The target is a protein from Pseudomonadota bacteria, annotated as a polyketide cyclase/dehydrase. Its site combines a helical face, short stretches of strand and several loops, with both hydrophobic and acidic side chains. The binder is a nanobody, numbered sequentially along its chain rather than by an antibody scheme.

Target sequence: MEDVNVSVVRELNAPVDAVWDVVSDFGNVSWAMPGAKVDVIGEGPGMIRRLHMPDGGSVEEVLETRDATARSFSYTIPGDMPMPVSNFRAWVQLEPVGGNGTRVSWNASAKALPGSSGAEGQAIFEGLYGQLIDSLEAHLATV

Starting nanobody: QVQLQESGGGLVQPGGSLRLSCAASGTIGKPSYLGWYRQAPGKERELVASIFSEVFTNYAESVEGRFTISRDNVKNTLYLQMNSLKPEDTAMYYCRDFKSGSWGQGTQVTVSS

Here is the predicted structure of the unmutated complex.
């Protein structure tokens, strides 16, 4: 099976702690999906966010690691995927830039299932993460 | 089990417009993730646009600003509105359900003067 590897990097005009407070609150996705129904099960590593999608169904994401000192967290999707990949893992790293900026790296790895390709998976996640970071940027600008 | 059927292709002059449709029969898994691909002669099939659960849309750089993906939930139909068409948009266009991996049979778009 072909590898899927994605890294989307953007620099935001917001302090790293402000960005961290938003993205690391794993159970709150209102910045990305306003009004979405989210079930939160557990707390800390191993917690699940079950995202109820507008056209039906859900995606369950499980927090794997969260390190406030490193400004990083990771998560998996062990259940049904909306796309033909397996072994999905994502991780987010923040780094301060200048006096008031943040470099956001949103990364993922997976295996493309038969009938798909690594290039297909890469294109899909690059698009999703680009849009996700756009939402993050827009949210941070409305404070 | 999902079956997909594209329509709306044809011959059009540069600068023209076409609207492709993809009708789905059977049950599309939820949340839905659907897309349009195209394949020009002698080239690899490439992703043109995708839509995840009506929330996230994505476009290839070559079509951004000119193409719009959308969905009609009542008719269970995926659309691709193609404006400002160029000769390099000439290809067979395919609808894909990412979750099932199903493809339609394709519809030909030809942009030529």

Nothing here is measured in a laboratory: every structure and outcome is a computed prediction. Each variant is made from the current lead, initially the starting nanobody, and compared with it.

## Variant 1: CDR2

Does Glu54Ser/Thr57Ile improve binding over the current lead?

Prediction: No, binding is on a par, and the lead stays. Binder Glu54 rests against target Asp55, which serine only grazes. Binder residue 57 hydrogen-bonds to target Gln131 through its backbone, so isoleucine can keep that bond.

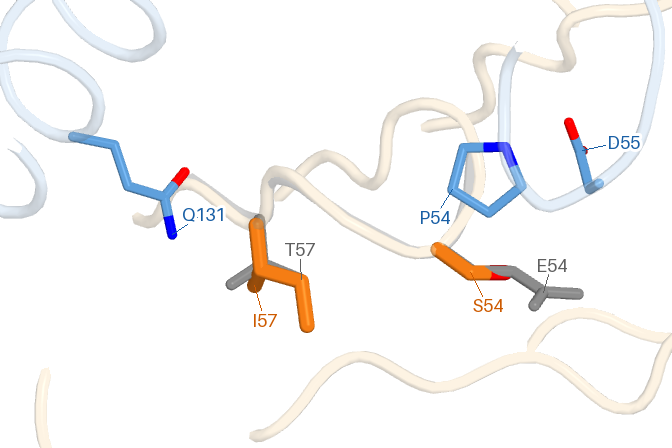
Glu54Ser/Thr57Ile near target Pro54, Asp55 and Gln131, with old side chains gray, new ones orange and target residues blue. These views use one predicted model apiece and draw its polar contacts as dashes; some don't hold up in repeat predictions, and the text doesn't count them.

## Variant 2: CDR1

What does Pro31Phe do to affinity for the target?

Prediction: It reduces it sharply. Binder Pro31 sits against target Met53 and Gly57. Phenylalanine also reaches target Ser58, Val59 and Pro82, but binder Lys30 and Ser32 each lose a hydrogen bond to target Asp55. The extra contact may come at the expense of the loop shape that proline holds.

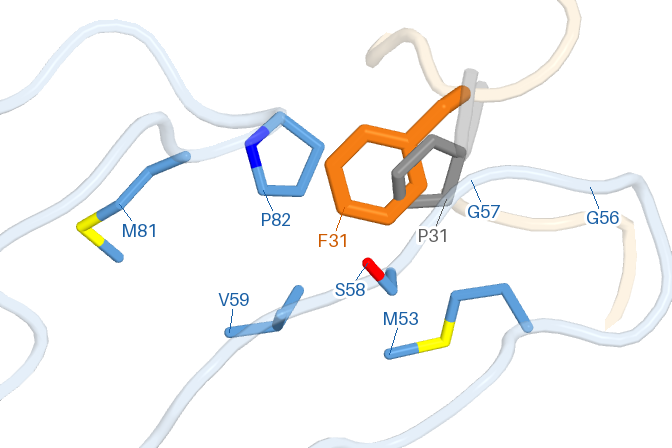
Pro31Phe beside target Met53, Gly57, Ser58, Val59 and Pro82.

## Variant 3: CDR3

Would Phe98Ile/Lys99His outcompete the current lead?

Prediction: Plausibly not; they look evenly matched. Binder Phe98 lies against target Met83, Glu120 and Ile124, while isoleucine only skims this area. Histidine keeps Lys99's contact with target Pro82 but loses the backbone hydrogen bond. The contacts do not explain why these losses cost so little.

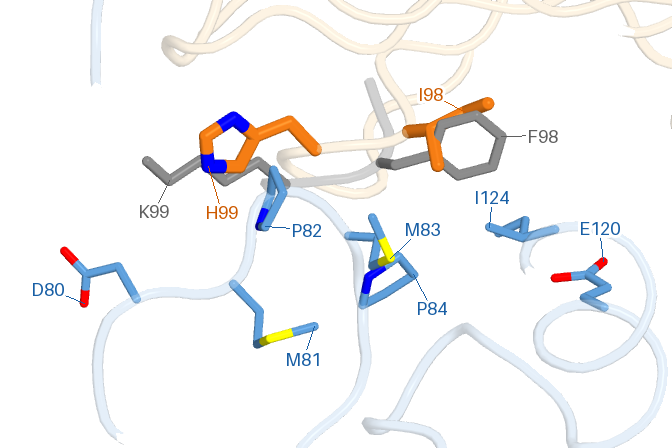
Phe98Ile/Lys99His near target Pro82, Met83, Glu120 and Ile124.

## Variant 4: CDR1 and CDR3

Suppose Tyr33His/Lys99Arg were present. Would the nanobody become a poorer binder?

Prediction: No, about as good as before. Binder Tyr33 covers target Pro82, Met83, Ile124 and Leu128; histidine trades this for a hydrogen bond to the Pro82 backbone. Binder Arg99 gives up lysine's backbone bond but forms a salt bridge with target Asp80. Gains and losses may cancel.

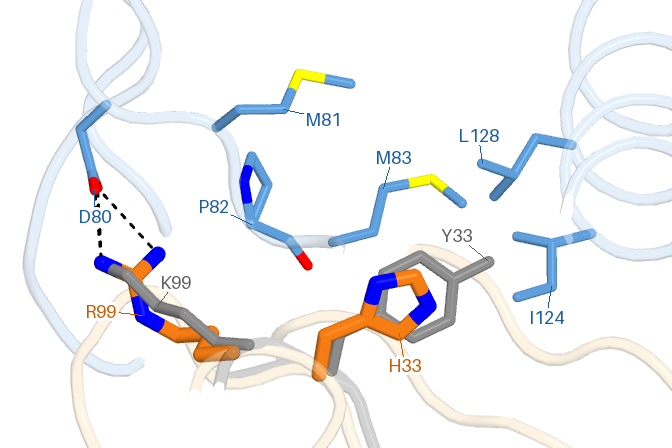
Tyr33His/Lys99Arg near target Asp80, Pro82, Met83, Ile124 and Leu128.

## Variant 5: CDR1 and CDR2

Is Pro31Leu/Val55Gly something I'd regret ordering?

Prediction: Probably; binding gets much worse. In the lead, binder Pro31 meets target Met53 and Gly57, and binder Val55 meets target Pro54. The variant cannot be placed reliably, so its contacts are unknown. Both substitutions could loosen their loops, and their effects cannot be separated.

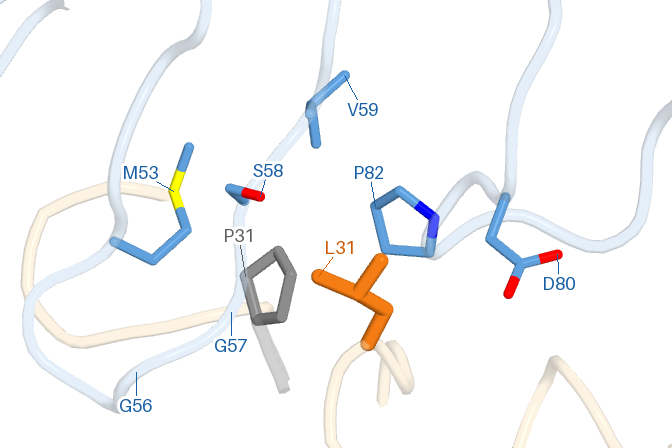
Pro31Leu near target Met53, Gly57 and Pro82.

## Variant 6: CDR1 and CDR3

Does Lys30Tyr/Arg96Tyr bind better than the current lead?

Prediction: No, binding declines steeply. Binder Lys30 normally hydrogen-bonds to the backbone of target Asp55, while binder Arg96 bonds to the backbone of target Gly115 and pairs with Glu120. No trustworthy pose emerges for the variant. Removing positive charge beside an acidic site is a plausible cause.

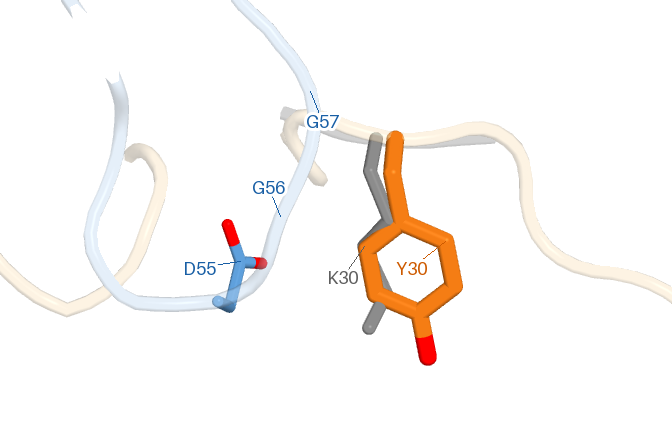
Lys30Tyr near target Asp55, Gly56 and Gly57.

## Variant 7: CDR1

How does Tyr33Leu affect affinity?

Prediction: It raises it, and this variant becomes the current lead. Of tyrosine's hydrophobic partners, leucine retains only target Met83, while binder framework residue Leu47 now reaches target Ile124. A smaller, nonpolar side chain may let the surfaces settle together better, though the contacts alone do not explain the gain.

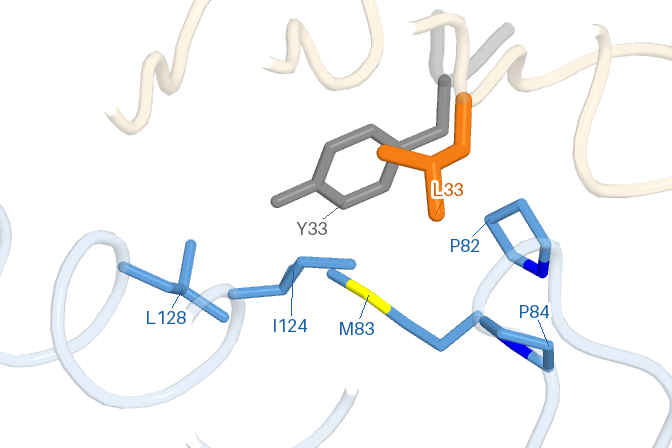
Tyr33Leu near target Pro82, Met83, Ile124 and Leu128.

## Variant 8: CDR1

Would Pro31Ala/Leu33Glu outcompete the current lead?

Prediction: No, plausibly it would lose by a wide margin. Alanine holds none of proline's contacts steadily. Binder Glu33 leaves target Met83 for Pro82 and brings its negative charge close to target Asp55. The pose shifts, and binder Lys30 lets go of Asp55. Repulsion and a looser loop could both contribute.

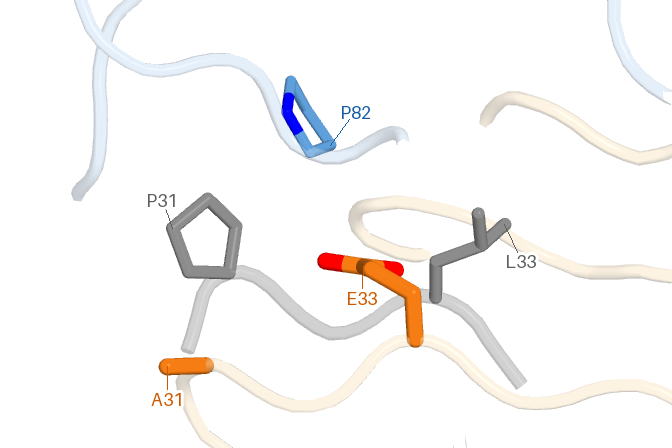
Pro31Ala/Leu33Glu near target Pro82, with the old binder laid onto the new pose.

## Variant 9: CDR1

Suppose Pro31Phe were added to the lead carrying Leu33. Would it become a poorer binder?

Prediction: Yes, a much poorer one. Binder Pro31 here nestles against target Met53, Gly57, Ser58 and Pro82; with phenylalanine, the binding position is uncertain. The same lone substitution is costly in both backgrounds, which suggests that proline's compact, rigid ring matters.

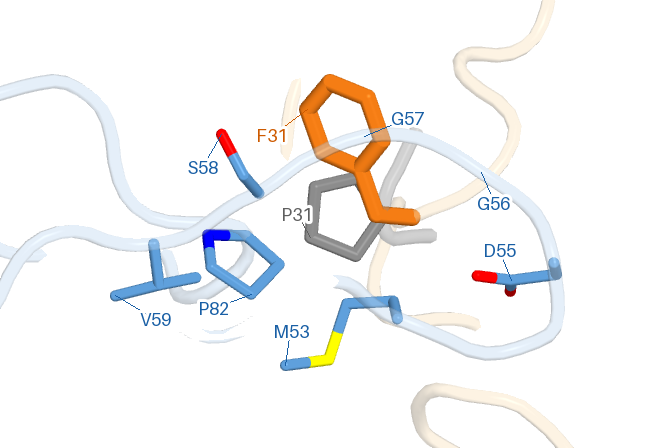
Pro31Phe near target Met53, Gly57, Ser58 and Pro82.

## Variant 10: CDR2

Would I regret ordering Thr57Ile alone?

Prediction: Not really; binding is essentially unchanged, and the lead keeps threonine. The backbone hydrogen bond to target Gln131 survives, with some reshuffling of other contacts around target Glu120 and Ile124. That bond evidently accommodates either branched side chain.

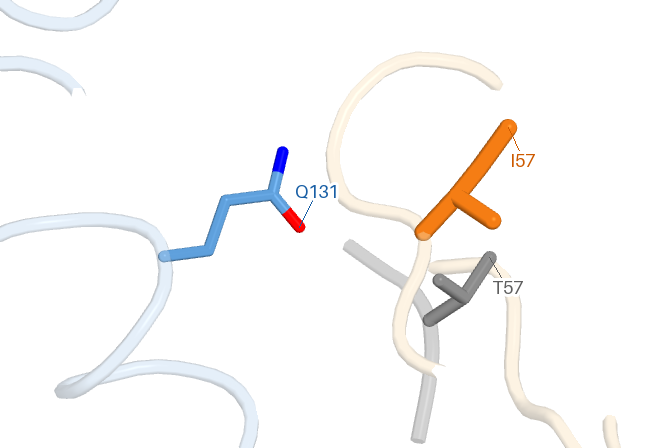
Thr57Ile beside target Gln131.

## Variant 11: CDR2 and CDR3

Does Phe52Tyr/Arg96Glu improve on the current lead's binding?

Prediction: No, binding falls markedly. Tyrosine keeps phenylalanine's contacts with target Met53 and Pro82, exchanging Met83 for Leu128. Binder Glu96 loses arginine's bond to target Gly115 and faces target Glu120 with like charge, although binder Arg45 now pairs with Glu120. Charge reversal is the likelier cause, but it is not tested alone.

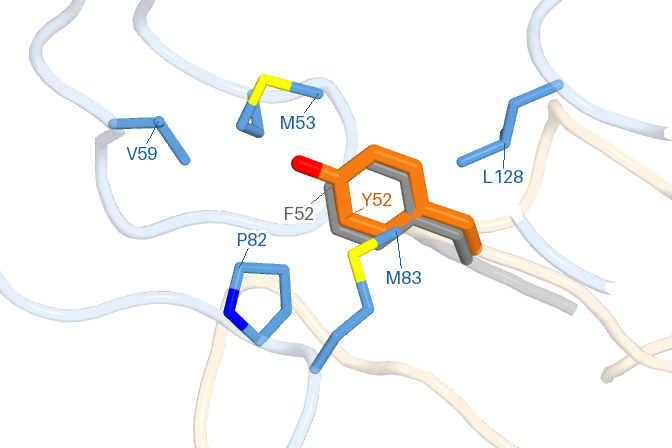
Phe52Tyr near target Met53, Pro82, Met83 and Leu128.

## Variant 12: CDR2

What happens to affinity with Ser53Pro?

Prediction: It drops. Binder Ser53 hydrogen-bonds to both the backbone and side chain of target Asp55. Proline lies against target Met53, Pro54 and Asp55, but has neither a hydroxyl nor a backbone NH to donate. Lost hydrogen bonding or a constrained backbone could account for the decline.

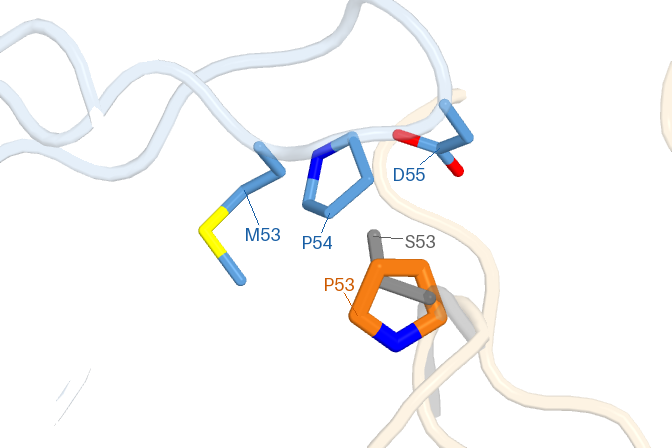
Ser53Pro beside target Met53, Pro54 and Asp55.

## Variant 13: CDR1 and CDR3

Would Ser32Thr/Phe98Ile outcompete the current lead?

Prediction: Yes, plausibly it would, and both substitutions are carried forward. Binder Thr32 preserves serine's hydrogen bonds to target Asp55 and adds close contact, presumably through its methyl group. Binder Arg71 also gains a salt bridge to Asp55. Isoleucine keeps phenylalanine's contacts with target Pro84 and Ile124. A better-held Asp55 may explain the gain, but neither substitution is isolated.

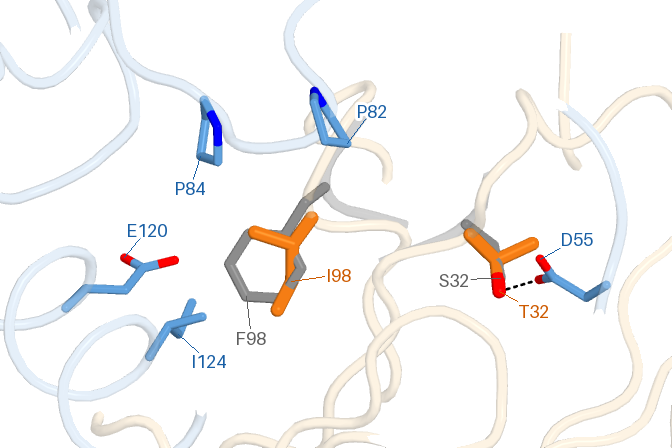
Ser32Thr/Phe98Ile near target Asp55, Pro84 and Ile124.

## Variant 14: CDR2

Suppose Val55Trp/Thr57Leu were present. Would binding be poorer?

Prediction: Yes, it would. Tryptophan extends beyond target Pro54 to Met33, Pro34 and Ala36, bonding to the Pro34 backbone, but loses valine's backbone bond to target Gln131. Leucine keeps the backbone bond to Gln131 but lacks the side-chain bond threonine makes in this lead. Binder Thr32 also loosens its hold on target Asp55. The added surface apparently does not repay these losses.

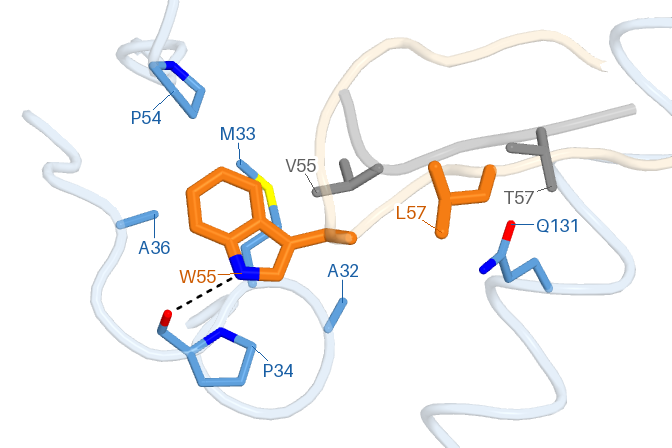
Val55Trp/Thr57Leu near target Met33, Pro34, Pro54 and Gln131.

## Variant 15: CDR1 and CDR2

Is Pro31Asn/Glu54Ile an order I'd regret?

Prediction: Probably; binding is far weaker. Asparagine drops proline's contact with target Met53 and hydrogen-bonds to target Asp55, Ser58 and Asp80. Isoleucine leaves Asp55, where Glu54 rested, and only brushes target Pro54. Binder Thr32 loses Asp55 altogether. This fits a rearranged CDR1, although Glu54Ile may contribute.

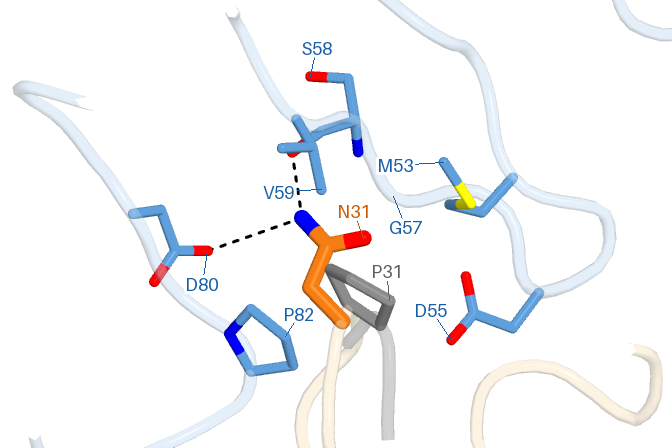
Pro31Asn near target Met53, Asp55, Ser58 and Asp80.

## Variant 16: CDR2

Does Phe52Ile/Asn58Ile bind better than the current lead?

Prediction: Yes, binding improves, and this variant becomes the current lead. Binder Ile52 keeps phenylalanine's contact with target Pro82 and trades Met53 for Leu128. Where binder Asn58 meets only target Ile124, isoleucine also covers Gly127 and Leu128. Hydrogen bonds to target Asp55 and Gln131 are lost nearby, so better hydrophobic fit along the helix probably outweighs them. The credit belongs to the pair.

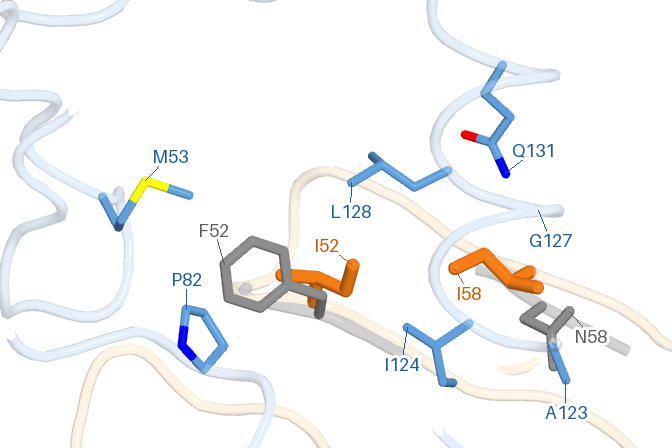
Phe52Ile/Asn58Ile near target Pro82, Ile124, Gly127 and Leu128.

## Variant 17: CDR2 and CDR3

What does Phe56His/Lys99Tyr do to affinity?

Prediction: It reduces it greatly. Binder Phe56 fits against target Met33, Leu128 and Leu132, whereas the more polar histidine hardly reaches Met33 and Gln131. Tyrosine lies along target Met81 and Pro82 but forfeits Lys99's salt bridge to target Asp80. Earlier pairs tolerate changes at binder position 99, which points toward Phe56 without isolating it.

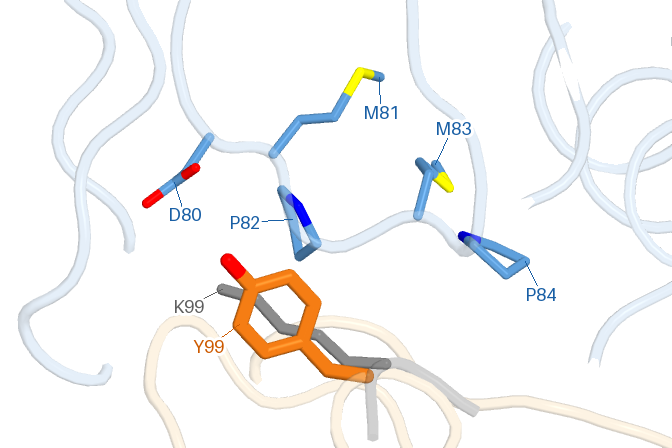
Lys99Tyr near target Asp80, Met81 and Pro82.

## The resulting design

The best design is variant 16, carrying Ser32Thr/Tyr33Leu/Phe52Ile/Asn58Ile/Phe98Ile. It is predicted to bind far better than the starting nanobody, with a confidently modelled interface.

Final sequence: QVQLQESGGGLVQPGGSLRLSCAASGTIGKPTLLGWYRQAPGKERELVASIISEVFTIYAESVEGRFTISRDNVKNTLYLQMNSLKPEDTAMYYCRDIKSGSWGQGTQVTVSS

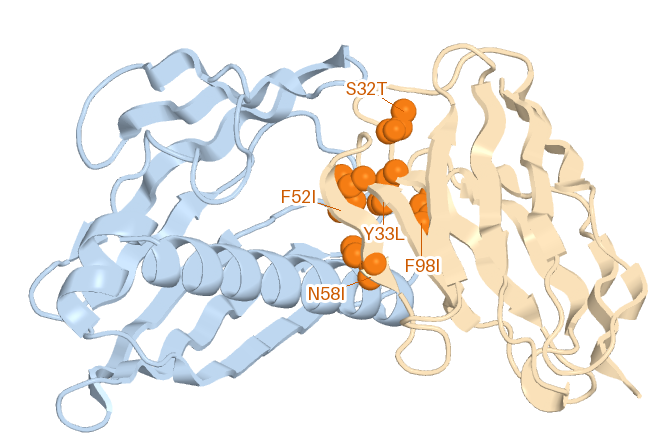
The whole final complex, with the target pale blue, the binder pale orange and side chains that differ from the start as orange spheres.

## What this target wants

The predictions favor a hydrophobic center with polar anchors around it. Aliphatic side chains at binder positions 33, 52, 58 and 98 cover target Pro82 to Pro84 and the helix around Ile124 and Leu128, while binder Phe56 fills the patch by target Met33 and Leu132. Among the gains, only Leu33 is demonstrated alone.

Around target Asp55, they favor proline at binder position 31, small hydroxyl-bearing residues at 32 and 53, and positive charge from Lys30 and Arg71. Binder Arg96 complements target Glu120, and Lys99 pairs with target Asp80. Binder position 57 bonds through its backbone and accepts threonine or isoleucine.

The predictions argue against replacing binder Pro31, putting proline at 53, or placing acids at 33 or 96 near the target's own. They also discourage adding bulk or new hydrogen bonds at the expense of CDR1's hold on target Asp55.